Scientist: The target is a MarR family transcriptional regulator from Desulfovibrionaceae, possibly just one domain of it. Our starting point is a 70-residue minibinder.

Target: MQYDIEQTASYLIYRVGRLLRIRVVQHFAEKGLDISPEQWELLLRIAEKGTPTLGDLADPLANDHPNVTRQVNGLVSLGLAVKTRHPEDRRSHVVSVSPQGQALINEHLPDLIEAKAEFFDGLDQNDVSSLITNLQTILGNLSR

Starting binder: MTEEQKKQLEEFKKYMKENREKIKSSPNPLLGALLLLYTFAQQNPEVRLLLRENKKEIIKEIEKVLEEIK

Where does it sit?

Colleague: Mostly along the target's helical stretch from Q102 to F120, which mixes hydrophobic and charged side chains, and against a second patch at A47 to G50. We have no binding measurements, so every structure and outcome here comes from a prediction model.

Scientist: Does L34D in the binder reduce binding?

Colleague: Yes, the predicted drop is large. In the binder's second helix, L34 rests against target L109. Aspartate reaches both L109 and I113, but placing a charge against those greasy side chains is probably costly. Binder Q43 also loses target Q125.

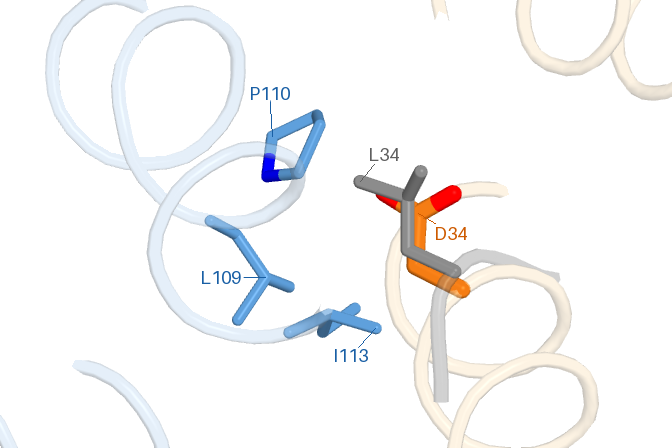
Binder mutation L34D near target L109, P110 and I113, with the old side chain gray, the new one orange and target residues blue. Only one of the repeated predictions is pictured each time, with dashes for its possible hydrogen bonds; the discussion ignores those that don't recur across predictions.

Scientist: Is L51V a gain or a loss?

Colleague: Seemingly a loss, going by the model. From the binder's third helix, L51 lies against target I113 and E114. Valine only grazes P110 and E114, so it appears too short to fill that space.

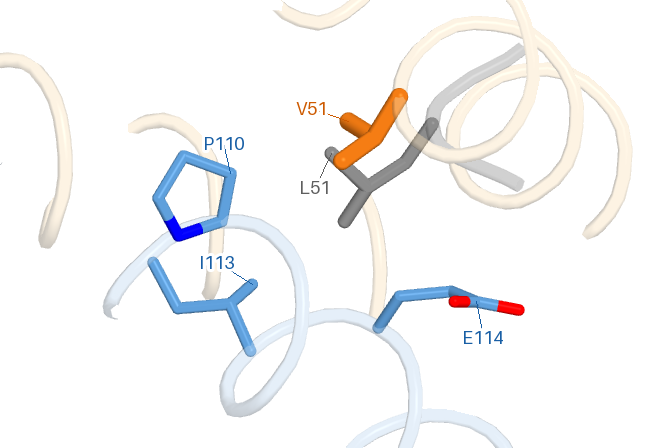
L51V with target P110, I113 and E114.

Scientist: L31I, L34W and L51D together: good idea or bad?

Colleague: Bad idea; predicted affinity falls. The binder shifts, and position 31 trades target A47 and E48 for Q102 and I105. Tryptophan adds a hydrogen bond to target N106, but D51 hardly reaches E114, and the binder's P27 loop loses contacts with the A47 to G50 patch. No single mutation can be blamed.

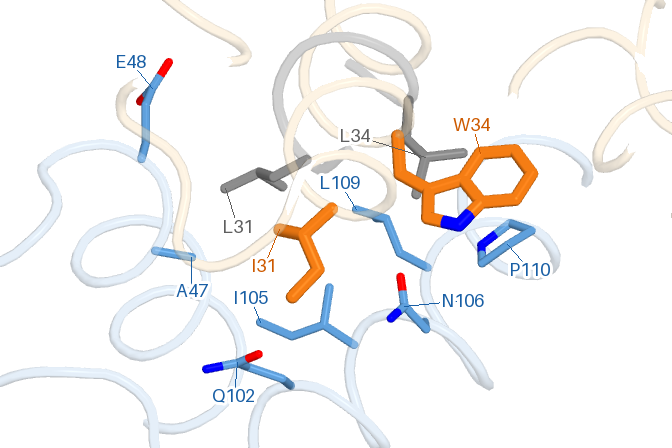
L31I and L34W among target A47, E48, Q102, I105, N106 and L109.

Scientist: What's the likely effect of P27L with L34A?

Colleague: Likely a large loss, with no reliable placement of the binder. P27 normally meets target K49 and G50, and L34 covers L109. Removing proline may loosen the loop while alanine strips away hydrophobic contact, but neither effect is isolated.

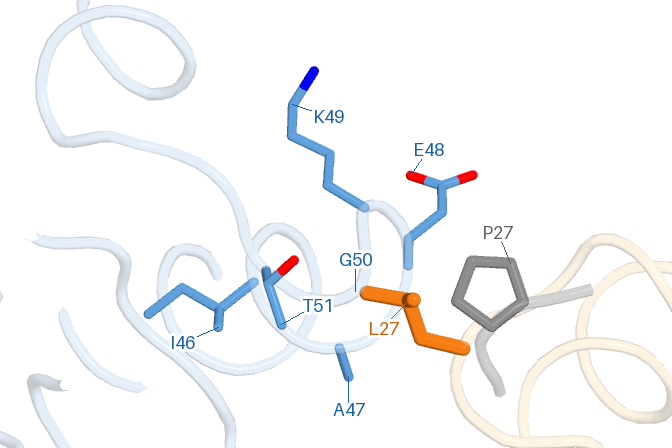
P27L, laid onto the earlier design's pose, near target E48, K49 and G50.

Scientist: Does R52N weaken binding?

Colleague: Yes, it is predicted to. R52, in the binder's third helix, forms salt bridges with target E114 and E118. Short, neutral asparagine keeps neither, which plausibly explains the loss. Binder Y38 also loses target A117, and L51 loses I113.

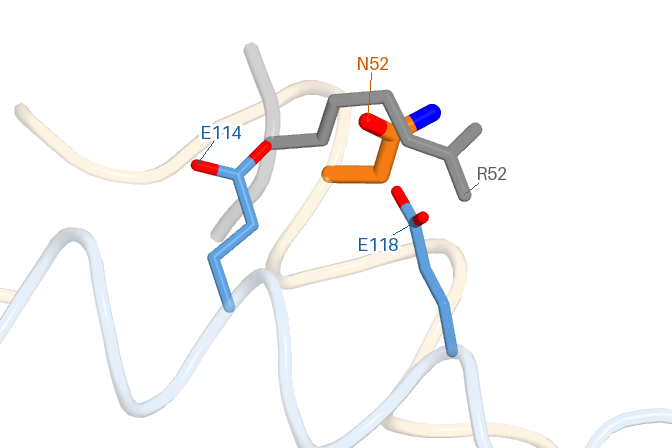
R52N facing target E114 and E118.

Scientist: Would you call P27K with L35A a gain or a loss?

Colleague: A large predicted loss. Lysine keeps proline's contacts with target K49 and G50. Alanine gives up a faint touch on target E48, and binder N28 leaves A47. Such small contact changes don't explain the size of the drop.

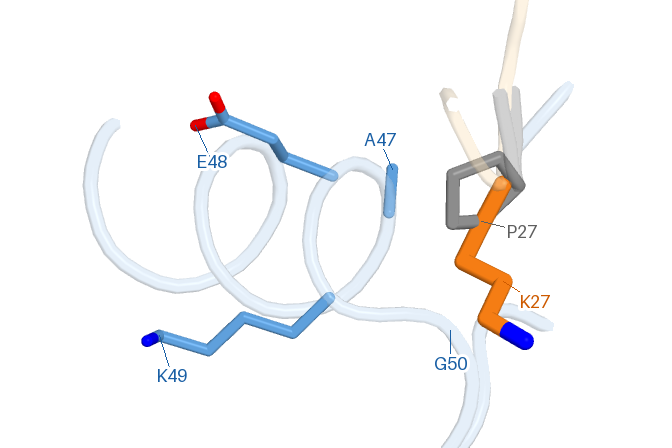
P27K beside target A47, E48, K49 and G50.

Scientist: How about L34H, Y38L and Q42F, good idea or bad?

Colleague: Good idea; computed affinity rises, and this variant becomes the current lead. All three lie along the binder's second helix. Histidine keeps target L109, adds P110 and hydrogen bonds to N106, which suits a spot where polar and nonpolar surface meet. Leucine keeps only I113 of tyrosine's partners, while phenylalanine retains F120 and takes over K116 and A117. The credit belongs to the set.

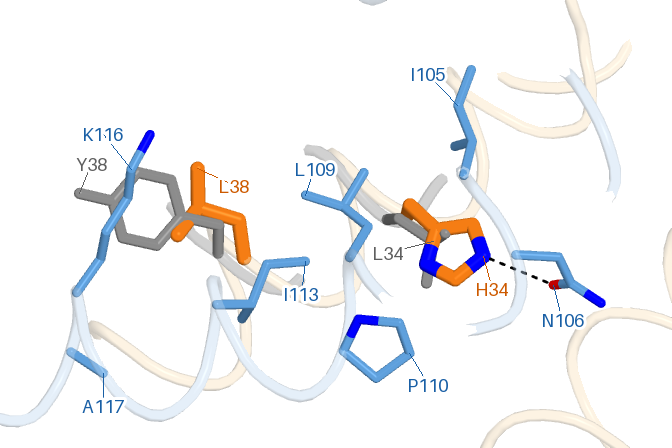
L34H and Y38L with target N106, L109, P110, I113, K116 and A117.

Scientist: What should we expect from H34L and R48K on that lead?

Colleague: Likely a large loss in binding. Leucine touches target L109 and I113 but forfeits the N106 hydrogen bond. In the binder's third helix, R48 lies along target E114, A117 and E118, bonds to the A117 backbone and pairs with D121. Lysine keeps only D121, perhaps because it offers fewer hydrogen bond donors. Either change could matter.

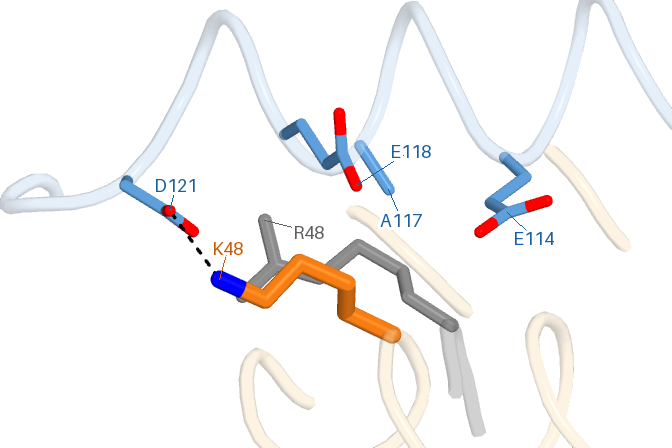
R48K with target E114, A117, E118 and D121.

Scientist: Do L38V and R48V reduce binding?

Colleague: Yes, sharply in the prediction, which finds no convincing binding position. Valine at 48 cannot replace arginine's salt bridge to target D121 or its backbone bond. Valine at 38, where leucine meets target I113, is less comfortable in a helix. Their shares of the loss are unclear.

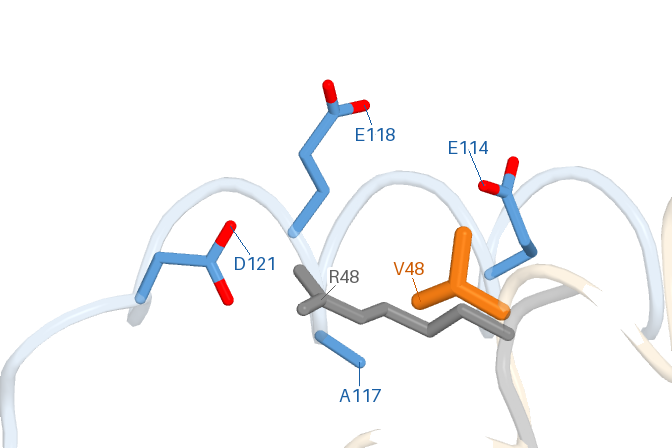
R48V, overlaid on the earlier design's pose, with target E114, A117, E118 and D121.

Scientist: Is the A41R, R52K and E63D variant a gain or a loss?

Colleague: Seemingly a heavy loss, as modelled. A41 only brushes target I113 and A117, whereas arginine forms salt bridges with E114 and D121. K52 switches its bridge from target E114 to E118, and D63 keeps the hydrogen bond to N106. But binder L37 loses I113, F42 loses K116 and R48 loses A117, suggesting that the new pairings come at the expense of fit.

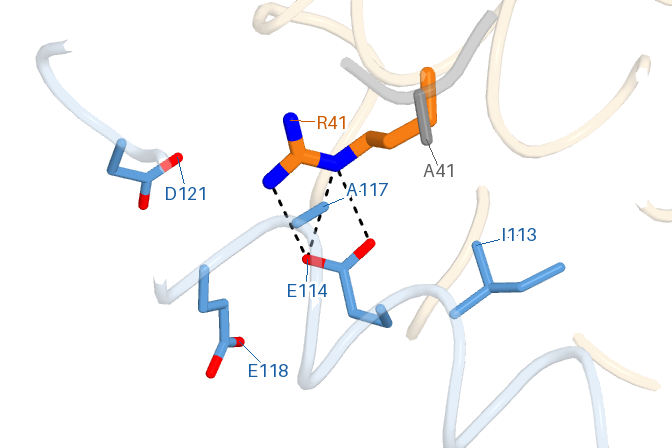
A41R among target I113, E114, A117, E118 and D121.

Scientist: L38A alone: good or bad for binding?

Colleague: Good; predicted affinity goes up, making this the current lead. Alanine still touches target I113, while binder F42 trades K116 and A117 for V128. The contacts don't clearly explain the gain, though a small residue that favors helices may let the surfaces settle together.

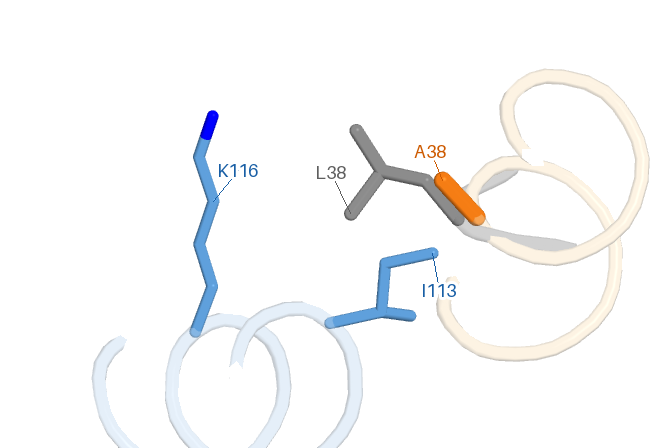
L38A near target I113 and K116.

Scientist: What's the likely effect of adding L31F and A41V?

Colleague: Likely a gain in binding, and both carry forward into the current lead. Phenylalanine keeps leucine's contacts with target A47 and E48 and extends to L44 and L109, spanning the two parts of the site. Valine turns a glancing touch on target I113 into firm contact. Binder F42 returns to K116 and A117, and R48 gains a salt bridge to E114. Fuller hydrophobic packing probably helps, though the mutations share the credit.

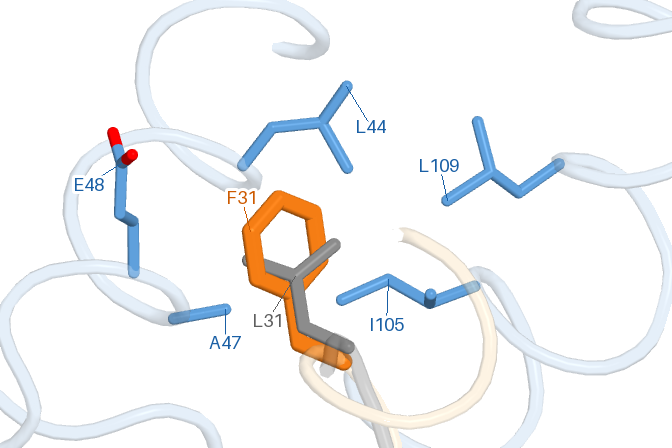
L31F with target L44, A47, E48, I105 and L109.

Scientist: Do N28G and F31L reduce binding?

Colleague: Yes, the computed loss is large. In the binder's loop, N28 touches target A47 and hydrogen bonds to Q102. Glycine instead makes a backbone bond with target E48, and may leave the loop floppier. Leucine keeps L44, A47 and E48 but falls short of L109, so both changes remove contacts.

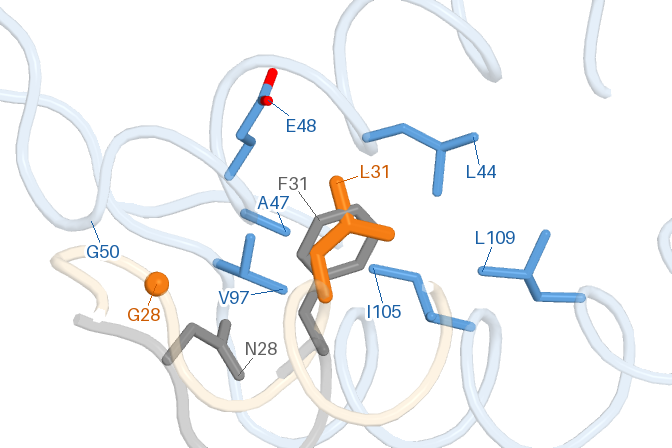
F31L and N28G near target L44, A47, E48, G50 and L109.

Scientist: And F31H by itself, gain or loss?

Colleague: A large loss, according to the model. Histidine hydrogen bonds to the backbone of target L44 and keeps A47 and E48, but misses L109. Binder H34 also loses its bond to N106 and its contact with P110. This spot seems to prefer the larger, nonpolar ring.

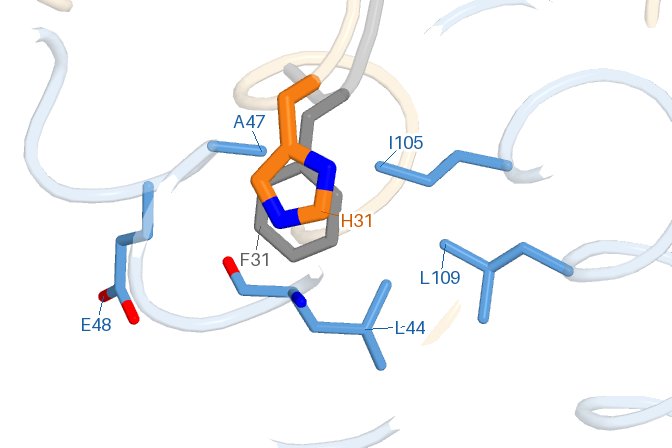
F31H with target L44, A47, E48, I105 and L109.

Scientist: P27R, H34S and K55R: good idea or bad?

Colleague: Bad idea; predicted binding plunges, and no dependable complex emerges. In the lead, P27 meets target K49, and H34 spans N106, L109 and P110. K55, in the binder's fourth helix, pairs with target D111 and bonds to the E107 backbone. Serine is probably too small to replace histidine, but any of the three could contribute.

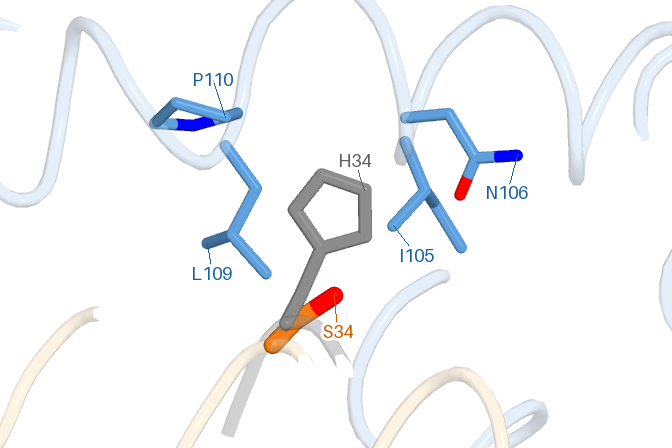
H34S near target I105, N106, L109 and P110.

Scientist: What's the likely result of H34Q, A38M and I59Y?

Colleague: Likely a steep loss in binding. Of histidine's partners, glutamine keeps only target L109. Methionine adds K116 to I113, while tyrosine, in the binder's fourth helix, holds P110 but loses N106. Weaker engagement of N106 may be part of the cost, though these mutations can't be separated.

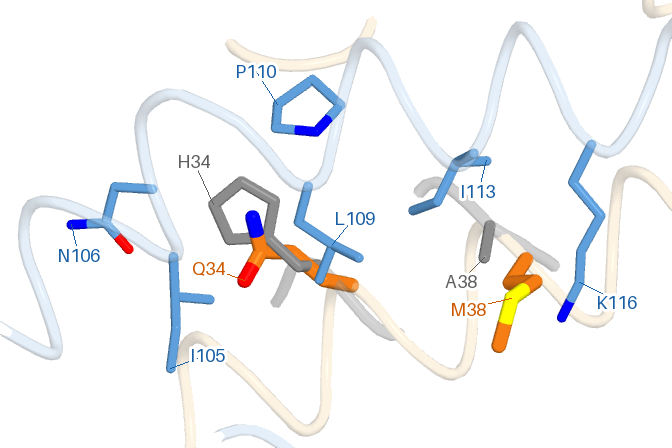
H34Q and A38M with target N106, L109, P110, I113 and K116.

Scientist: Do N28Y, L37I and V41Y weaken binding?

Colleague: Yes, greatly, as predicted by a model that cannot place this variant with confidence. In the lead, N28 bonds to target Q102, L37 covers P110 and I113, and V41 also meets I113. The tyrosines may be too bulky, but without a trustworthy structure that is conjecture.

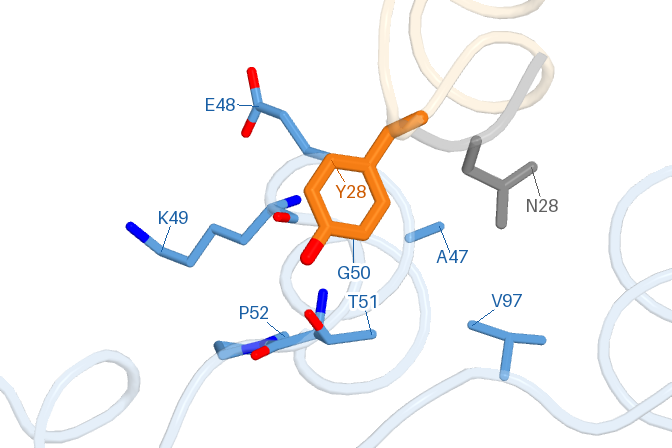
N28Y, superposed on the earlier design's pose, near target A47, E48, K49, G50 and V97.

Scientist: Is L30I with I59V a gain or a loss?

Colleague: Seemingly a large loss in the prediction. Binder L30, in the second helix, touches target Q102 and N106, while I59 touches N106 and P110. Each replacement keeps its other partner but loses N106. That suggests close packing around this asparagine matters, even when the substitutions look mild.

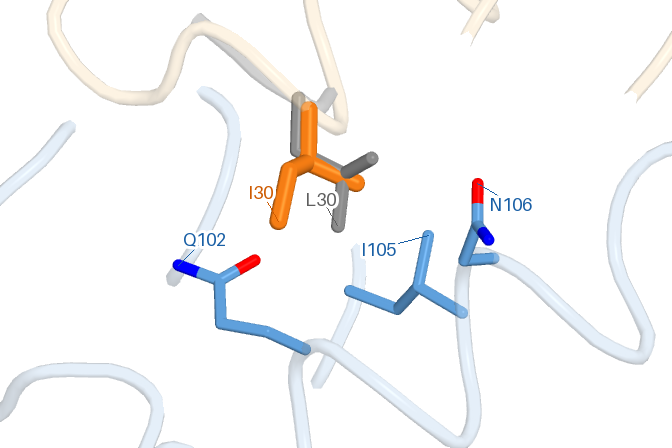
L30I beside target Q102, I105 and N106.

Scientist: E63I: good idea or bad?

Colleague: Bad idea; modelled affinity drops sharply. From the binder's fourth helix, E63 hydrogen bonds to target N106. Isoleucine has no side chain group able to do that and only skims it. Binder F42 also trades K116 for V128. The missing bond is the likeliest cause.

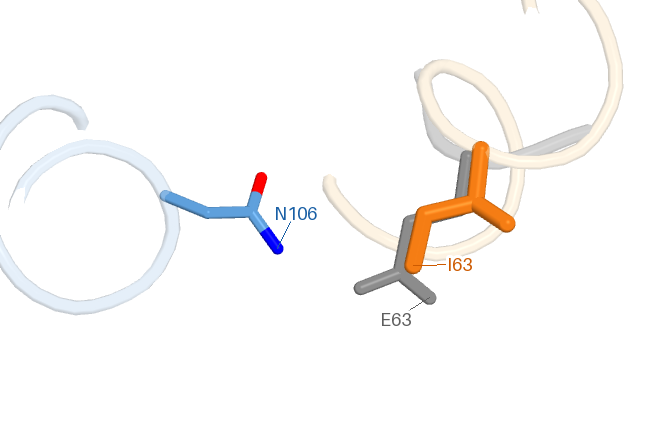
E63I next to target N106.

Scientist: Which design comes out best overall?

Colleague: The one carrying L31F, L34H, Y38A, A41V and Q42F relative to the start. It is predicted to bind far better than the starting binder, and its interface is modelled with confidence.

Its sequence: MTEEQKKQLEEFKKYMKENREKIKSSPNPLFGAHLLLATFVFQNPEVRLLLRENKKEIIKEIEKVLEEIK

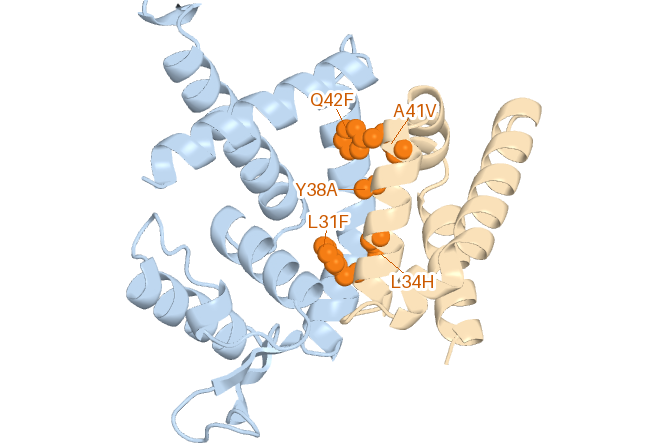
The final complex, with the target pale blue, the binder pale orange and side chains that differ from the start as orange spheres.

Scientist: So what does this target want from a binder?

Colleague: The predictions favor a snug hydrophobic center. Binder F31 spans target L44 and L109, while L37, a small A38, V41 and L51 gather around I113, and F42 covers K116, A117 and F120. Target N106 is best served by hydrogen bonds from binder H34 and E63, with L30 and I59 close around it.

At the edges, they favor long basic side chains, with binder R48, R52 and K55 facing target D111, E114, E118 and D121. They also favor keeping the binder's P27 and N28 against target K49, A47 and Q102. Several of these preferences rest on combined mutations, so they are less certain.

The single mutations argue against aspartate at binder position 34, histidine at 31, shortening L51, neutralizing R52 or making 63 hydrophobic. Extra bulk or a new salt bridge is no guarantee of a predicted gain, particularly when neighboring contacts are lost.